# Mutations in a nanobody designed against YfgC

The target is the exported zinc metalloprotease YfgC from Enterobacteriaceae.

Target sequence: MLQLNLANAYLQGGQPQEAANILNRYTFNNKDDSNGWDLLAQAEAALNNRDQELAARAEGYALAGRLDQAISLLSSASSQVKLGSLQQARYDARIDQLRQLQERFKPYTKM

Starting nanobody, numbered sequentially rather than by an antibody scheme: QWQLVESGGGLVQAGGSLRLSCTASGFLDEDTVTGWYRQTAGNEREWVAFISYSGITKYADSVKGRFTISRDNAKNTVYLQMNSLKPEDTAVYYCAAADFFAYSESWGQGTPVTVSS

Backbone model:
């Protein structure tokens, strides 16, 4: 909570890199807090880091249960980074994880 | 966050096989991705393969059909089975891991592979 307030102050003060540094640590430790992901997306947008902005927005959609939208944003993030990079592997693996969550719901609805 | 240790490299004749292993000191959970890269002197590291926790794999075109990446979650280990080896596969092979959410990534120290004609 104090970290979110400090990160927001950095964003308002035109220091998005400092905000992103705080928010990357915050979201790692608070994966279920959509406010952290929203602020991280804002910080990455201000840094013109489009793939990281899209990935942060995707996590917000995943928390809301909108797995199709989260996957779409991560696919866009993956297409913007170097083929075979570890960053692309991160986005593709998260897409895989979210698709598996979608499959878990299918057995309950096919009965 | 992880310490990664590669093993299994060595000298092999063209057409032969090697199996590389990468064992992590930390737990490789569902939030991680692991891959193999290789590097020759004077060049940047080249992607070889990656595998997700659930077992989804991808390969570079240069190794498709010859290399297989796999994992044993109980042993916290990722493997690269390299078949039909060519002199062009000579490189130092590195294991890498990243968390979907973590800011950082981890790399092993590398294991050299030499394929002789």
């Amino acid at each position: 909570m104090l970290q979110l307030n400090l990160a927001n102050a950095y964003l308002q003060g035109g220091q998005p890199q400092e905000a992103a540094n705080i928010l990357n640590r915050y979201t790692f430790n608070n994966k279920d807090d959509s406010n952290g992901w929203d602020l991280l997306a804002q910080a990455e947008a201000a840094l013109n880091n489009r793939d990281q902005e899209l990935a942060a927005r995707a996590e917000g959609y995943a928390l809301a249960g909108r797995l199709d939208q989260a996957i779409s944003l991560l696919s866009s993030a993956s297409s913007q980074v170097k083929l075979g990079s570890l960053q692309q592997a991160r986005y593709d693996a998260r897409i895989d994880q979210l698709r598996q969550l979608q499959e878990r719901f299918k057995p309950y609805t096919k009965m | 966050q992880w310490q990664l240790v590669e093993s299994g490299g060595g000298l092999v004749q063209a057409g032969g096989s090697l199996r590389l292993s990468c064992t992590a000191s930390g737990f490789l959970d569902e939030d991680t991705v692991t891959g193999w890269y290789r590097q020759t002197a004077g060049n940047e590291r080249e992607w070889v393969a990656f595998i997700s926790y659930s077992g989804i794999t991808k390969y570079a075109d240069s190794v498709k059909g010859r290399f297989t990446i796999s994992r044993d979650n109980a042993k916290n280990t990722v493997y690269l089975q390299m078949n039909s080896l060519k002199p062009e596969d000579t490189a130092v092979y590195y294991c890498a891991a990243a968390d979907f959410f973590a800011y950082s990534e981890s790399w092993g120290q590398g294991t050299p592979v030499t394929v002789s004609s």

All structures and changes in binding described here are predicted, not measured.

## D31G

Binder residue D31, in CDR1, only grazes the target's K31 and Q97. According to the prediction, D31G makes the binder no better or worse at holding the target. Glycine stays marginally in touch with Q97, while the binder's F100 shifts from target A93 and Q97 toward A55, E59 and L74. The aspartate seems to contribute little, and the starting design remains the running best.

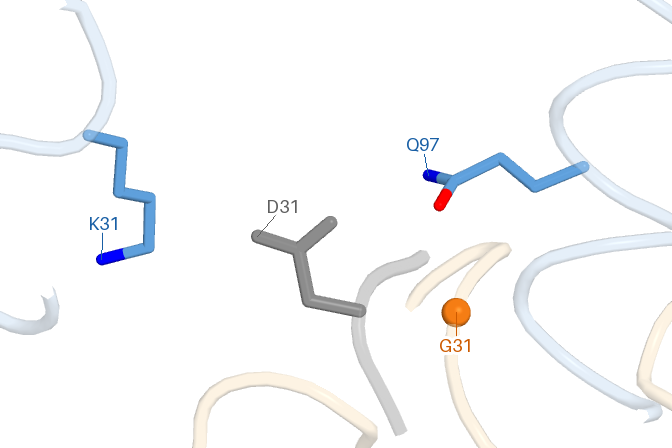
D31G beside target K31 and Q97, with the old side chain in gray, the new one in orange and target residues in blue. Each close-up shows one of several predicted models, with close polar atoms joined by dashes; some don't hold up in repeat predictions, and the text doesn't count them.

## E105D

In CDR3, the binder's E105 rests against target L86. The E105D variant is predicted to bind the target better, and it becomes the running best. Aspartate keeps the L86 contact and adds a salt bridge to target R90. Since the charge is unchanged, the likely benefit is geometric: a side chain shorter by one methylene places its carboxylate where the arginine can meet it.

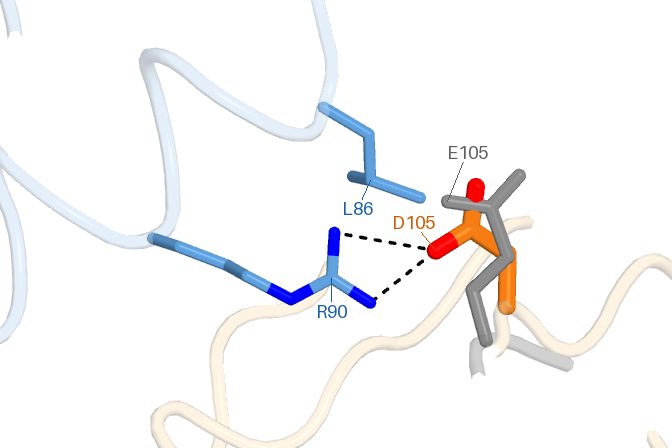
E105D with target L86 and R90.

## F101R

The ring of F101, in the binder's CDR3, lies against target K31, W37, E59 and R94. Predicted binding after F101R is worse than that of the running best, so phenylalanine stays. Arginine forms a salt bridge with E59 and a hydrogen bond to the K31 backbone, but loses W37 and brings its positive charge close to R94. Lost aromatic packing and repulsion probably outweigh the gains, which include salt bridges from binder D31 and D99 to target K31.

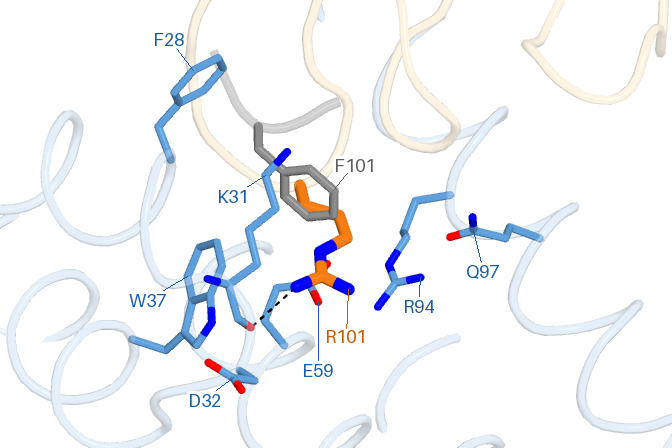
F101R among target residues including K31, W37, E59 and R94.

## Y103I

Y103, also in CDR3, leans on the target's Q87. According to the prediction, Y103I makes the binder better at holding the target, and the mutation is carried forward. Isoleucine contacts target N24 instead. A compact aliphatic side chain may fit this part of the loop more comfortably, although the exchange of partners does not by itself explain the gain.

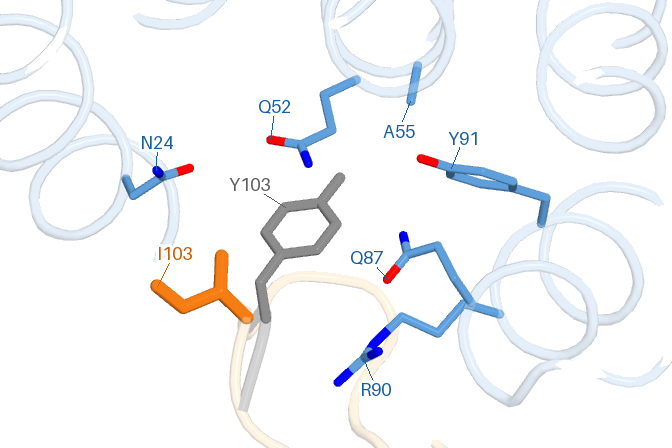
Y103I with nearby target residues, including N24, Q87 and R90.

## F101V

This mutation puts valine in place of the binder's F101, whose ring meets target K31, W37, E59 and R94. The F101V variant is predicted to bind the target far worse and is discarded. Valine touches the same residues, and binder D31 and D99 gain salt bridges to target K31, while binder A98 loses target R90. Having the same neighbours need not mean fitting them equally well: a small, branched side chain probably leaves much of the ring's space unfilled.

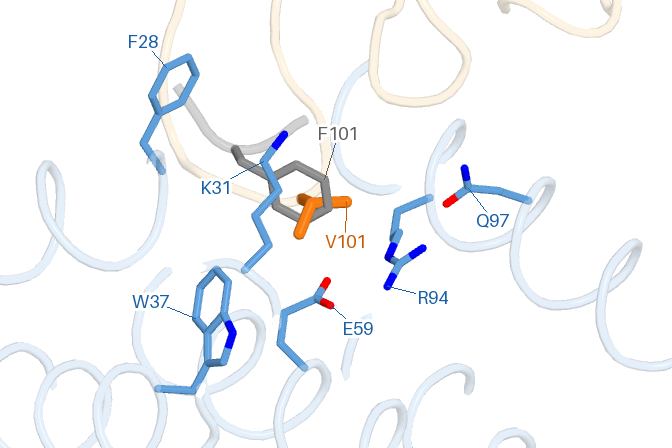
F101V among target residues including K31, W37, E59 and R94.

## S104R

The binder's S104, in CDR3, makes a backbone hydrogen bond with target R90. Computed binding after S104R is worse than that of the running best, which keeps its serine. The new arginine merely brushes R90, the hydrogen bond is gone, and binder A102 loses contact with target F28. A long, positive side chain near R90 plausibly pushes the loop out of position.

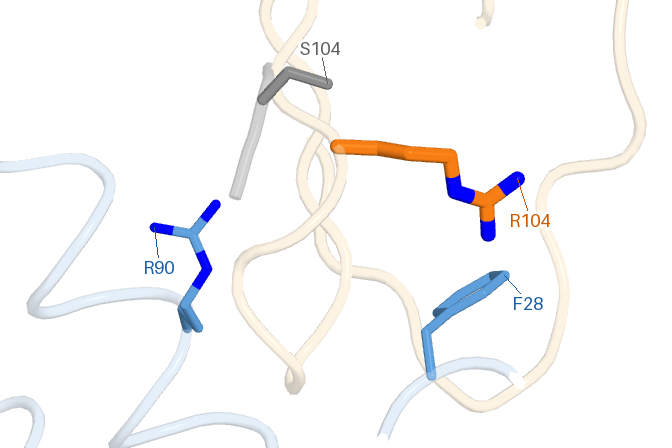
S104R with target F28 and R90.

## S104I

Here isoleucine replaces the same serine, whose backbone bonds to target R90. According to the prediction, S104I makes the binder far worse at holding the target, and it is not retained. The hydrogen bond again gives way to a glancing contact, and binder A98 also parts from R90. Since isoleucine is neutral, repulsion cannot explain both results; its branching close to the backbone may disturb the loop's shape.

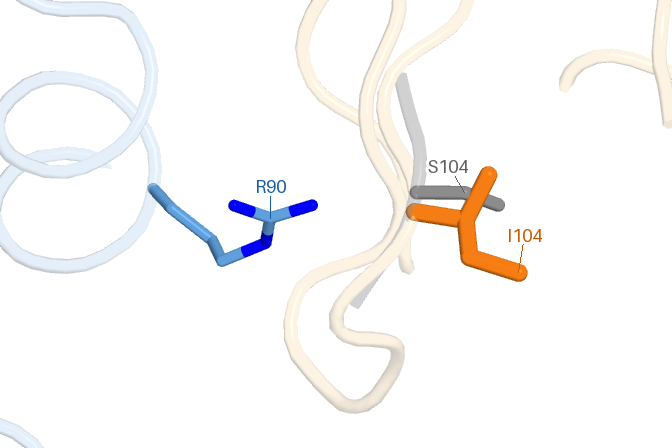
S104I beside target R90.

## S54R

In CDR2, the binder's S54 forms a hydrogen bond with target Q100. The S54R variant is expected to bind the target about as well as the running best, which stands. Arginine also bonds to Q100 and adds some packing against it. The cost of ordering a long, flexible side chain may cancel that addition.

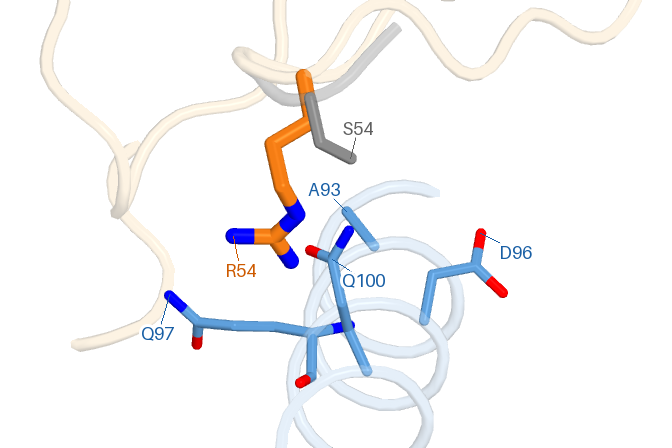
S54R with target A93, D96, Q97 and Q100.

## E30R

The binder's E30, in CDR1, reaches target Q97 through a backbone hydrogen bond. Modelled binding after E30R is on par with that of the running best, so glutamate remains. Arginine preserves the bond. The tolerance of a charge reversal suggests that the main chain matters here more than the side chain.

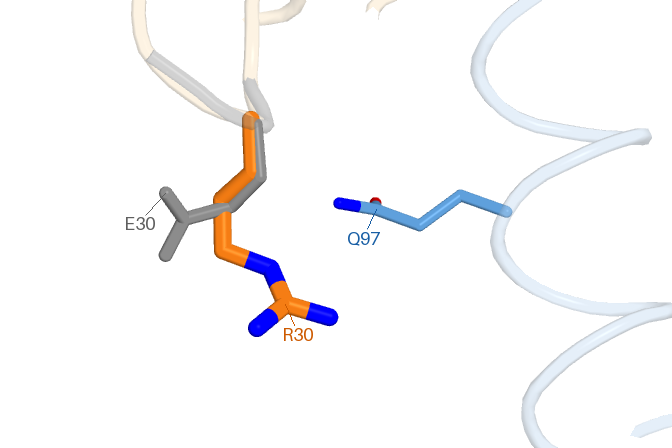
E30R beside target Q97.

## D31N+F100V

In the running best, D31 of CDR1 hydrogen-bonds to target Q97, and F100 of CDR3 lies against target A93, R94 and Q97. According to the prediction, D31N+F100V makes the binder better at holding the target, and both mutations are carried forward.

Asparagine keeps the bond to Q97, while valine retains only A93. Elsewhere, binder F50 gains target G84 and L86, whereas binder V33, A98 and F101 lose target A93, L86 and E59, respectively. The binder may settle differently with less bulk and charge, but these contacts do not clearly explain the gain, and neither mutation can be credited alone.

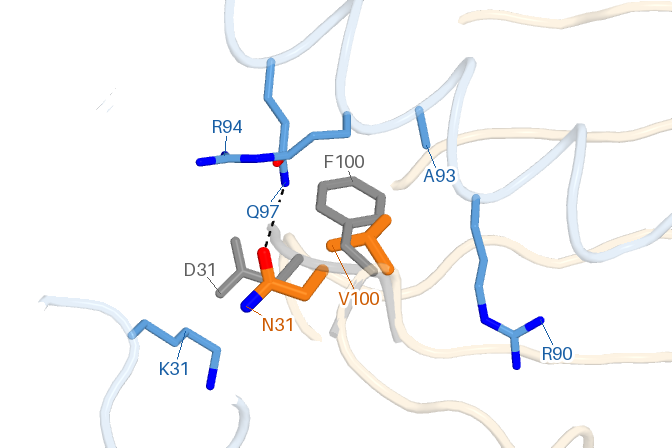
D31N+F100V with target K31, R90, A93, R94 and Q97.

## K58R

K58, in the binder's CDR2, forms a salt bridge with target D92. The K58R variant is predicted to bind the target about as well, leaving the running best unchanged. Arginine makes the same bridge, so either positive side chain appears to suit this aspartate.

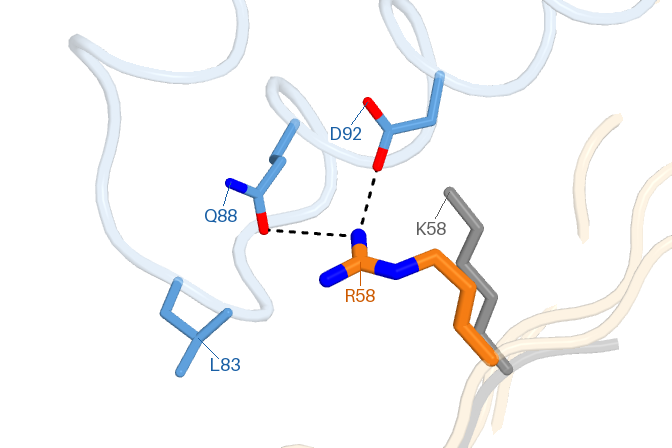
K58R with target L83, Q88 and D92.

## A102S

The binder's A102, in CDR3, sits against target F28 and bonds through its backbone to target R90. Predicted binding after A102S is on par with that of the running best, and alanine is kept. Serine preserves both interactions. It is probably small enough to fit the same space, while its hydroxyl finds no new partner on the target.

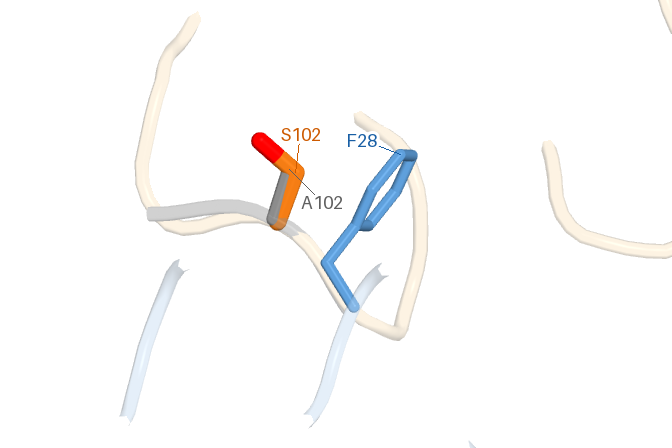
A102S beside target F28.

## V33Y+F101Y

Binder V33, in CDR1, touches target A89, while F101 in CDR3 now contacts target F28, K31, W37 and R94. According to the prediction, V33Y+F101Y makes the binder far worse at holding the target, and neither mutation is adopted.

Y101 keeps the ring's neighbours and adds a hydrogen bond to R94. Y33 bonds to the backbone of target L86 and spreads across A89, R90 and A93. However, binder Y37 loses its own bond to that backbone, and binder F50 loses target G84 and L86. The larger residue at 33 may displace these neighbours, or the hydroxyl at 101 may be poorly accommodated; the paired change cannot separate the two.

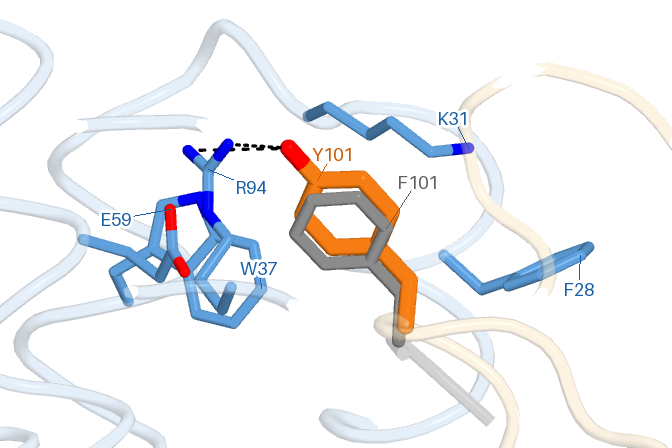
F101Y with target F28, K31, W37, E59 and R94.

## F101P

Proline now replaces the binder's F101, which nestles among target F28, K31, W37 and R94. The F101P variant is computed to bind the target far worse, and the running best stands. Proline loses F28, keeps the others and picks up target E59. Binder N31 also loses its bond to target Q97, and binder A98 its contact with target R90. As with valine, the missing aromatic surface is a likely cause, perhaps compounded by proline's restricted backbone.

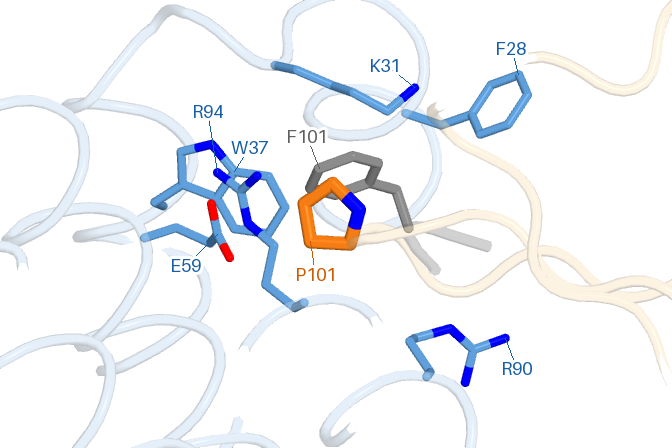
F101P among target residues including F28, K31, W37 and R94.

## S104E

This mutation introduces glutamate at the binder's S104, the CDR3 serine with a backbone hydrogen bond to target R90. Predicted binding after S104E is better than that of the running best, which this variant replaces. The bond survives, and binder I103 gains a backbone bond to R90 as well. Unlike arginine and isoleucine, glutamate seems to support the loop shape that engages R90, so size alone is unlikely to be the obstacle. Its negative charge may help, although no salt bridge appears.

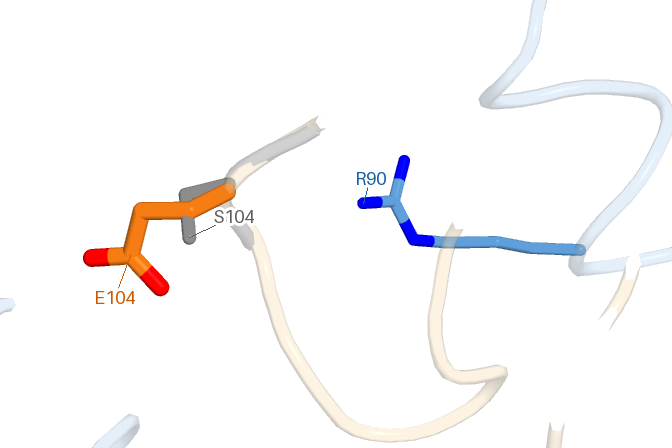
S104E beside target R90.

## E30Q

Glutamine removes the charge of the binder's E30, in CDR1, whose backbone bonds to target Q97. According to the prediction, E30Q makes the binder no better or worse at holding the target, and it is not carried forward. The bond persists, as it does with arginine, again suggesting that this side chain has little influence.

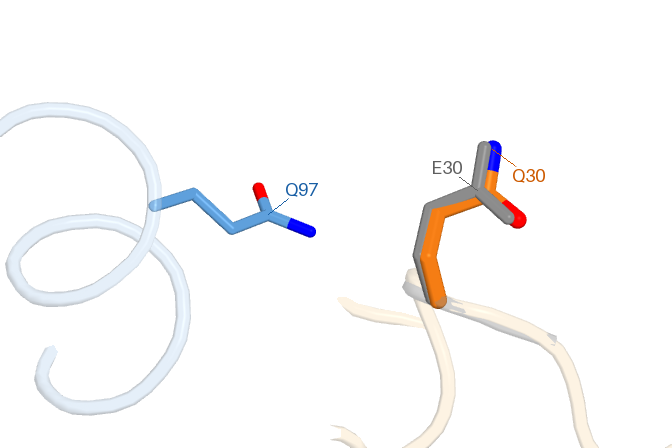
E30Q beside target Q97.

## D31N+F100V+Y103I+S104E+E105D

The best design overall combines these five mutations. It is predicted to bind far better than the starting nanobody, and its interface is modelled with confidence.

Final sequence: QWQLVESGGGLVQAGGSLRLSCTASGFLDENTVTGWYRQTAGNEREWVAFISYSGITKYADSVKGRFTISRDNAKNTVYLQMNSLKPEDTAVYYCAAADVFAIEDSWGQGTPVTVSS

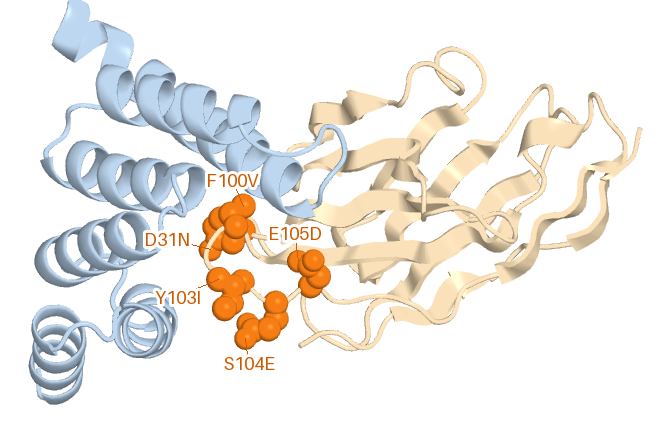
The final complex, with the target in pale blue, the binder in pale orange and side chains that differ from the start as orange spheres.

## What the predictions favor against YfgC

The predictions favor a CDR3 arranged around target R90. The backbones of binder D99, A102, I103 and E104 hydrogen-bond to this arginine, and D105 forms a salt bridge with it. Aspartate is preferred to glutamate at 105, glutamate to serine at 104, and isoleucine to tyrosine at 103. At 101, phenylalanine is the best residue tried, lying against target F28, K31, W37 and R94. Binder N31 and V100 are favored as a pair.

A second patch centres on target L86, surrounded by binder Y37, F50, A96, D105 and W107. Nearby, binder E44 pairs with target K82, and binder K58 with target D92. The aromatic residues of this patch are never mutated, so their importance is inferred from the modelled contacts.

Several binder positions leave room for choice: glutamate, glutamine or arginine at 30, serine or arginine at 54, lysine or arginine at 58, and alanine or serine at 102. The predictions disfavor arginine, valine or proline at 101, arginine or isoleucine at 104, and tyrosines at 33 and 101 together. Added polar contacts do not appear to compensate for disturbing the aromatic fit at binder position 101 or the arrangement around target R90 and L86.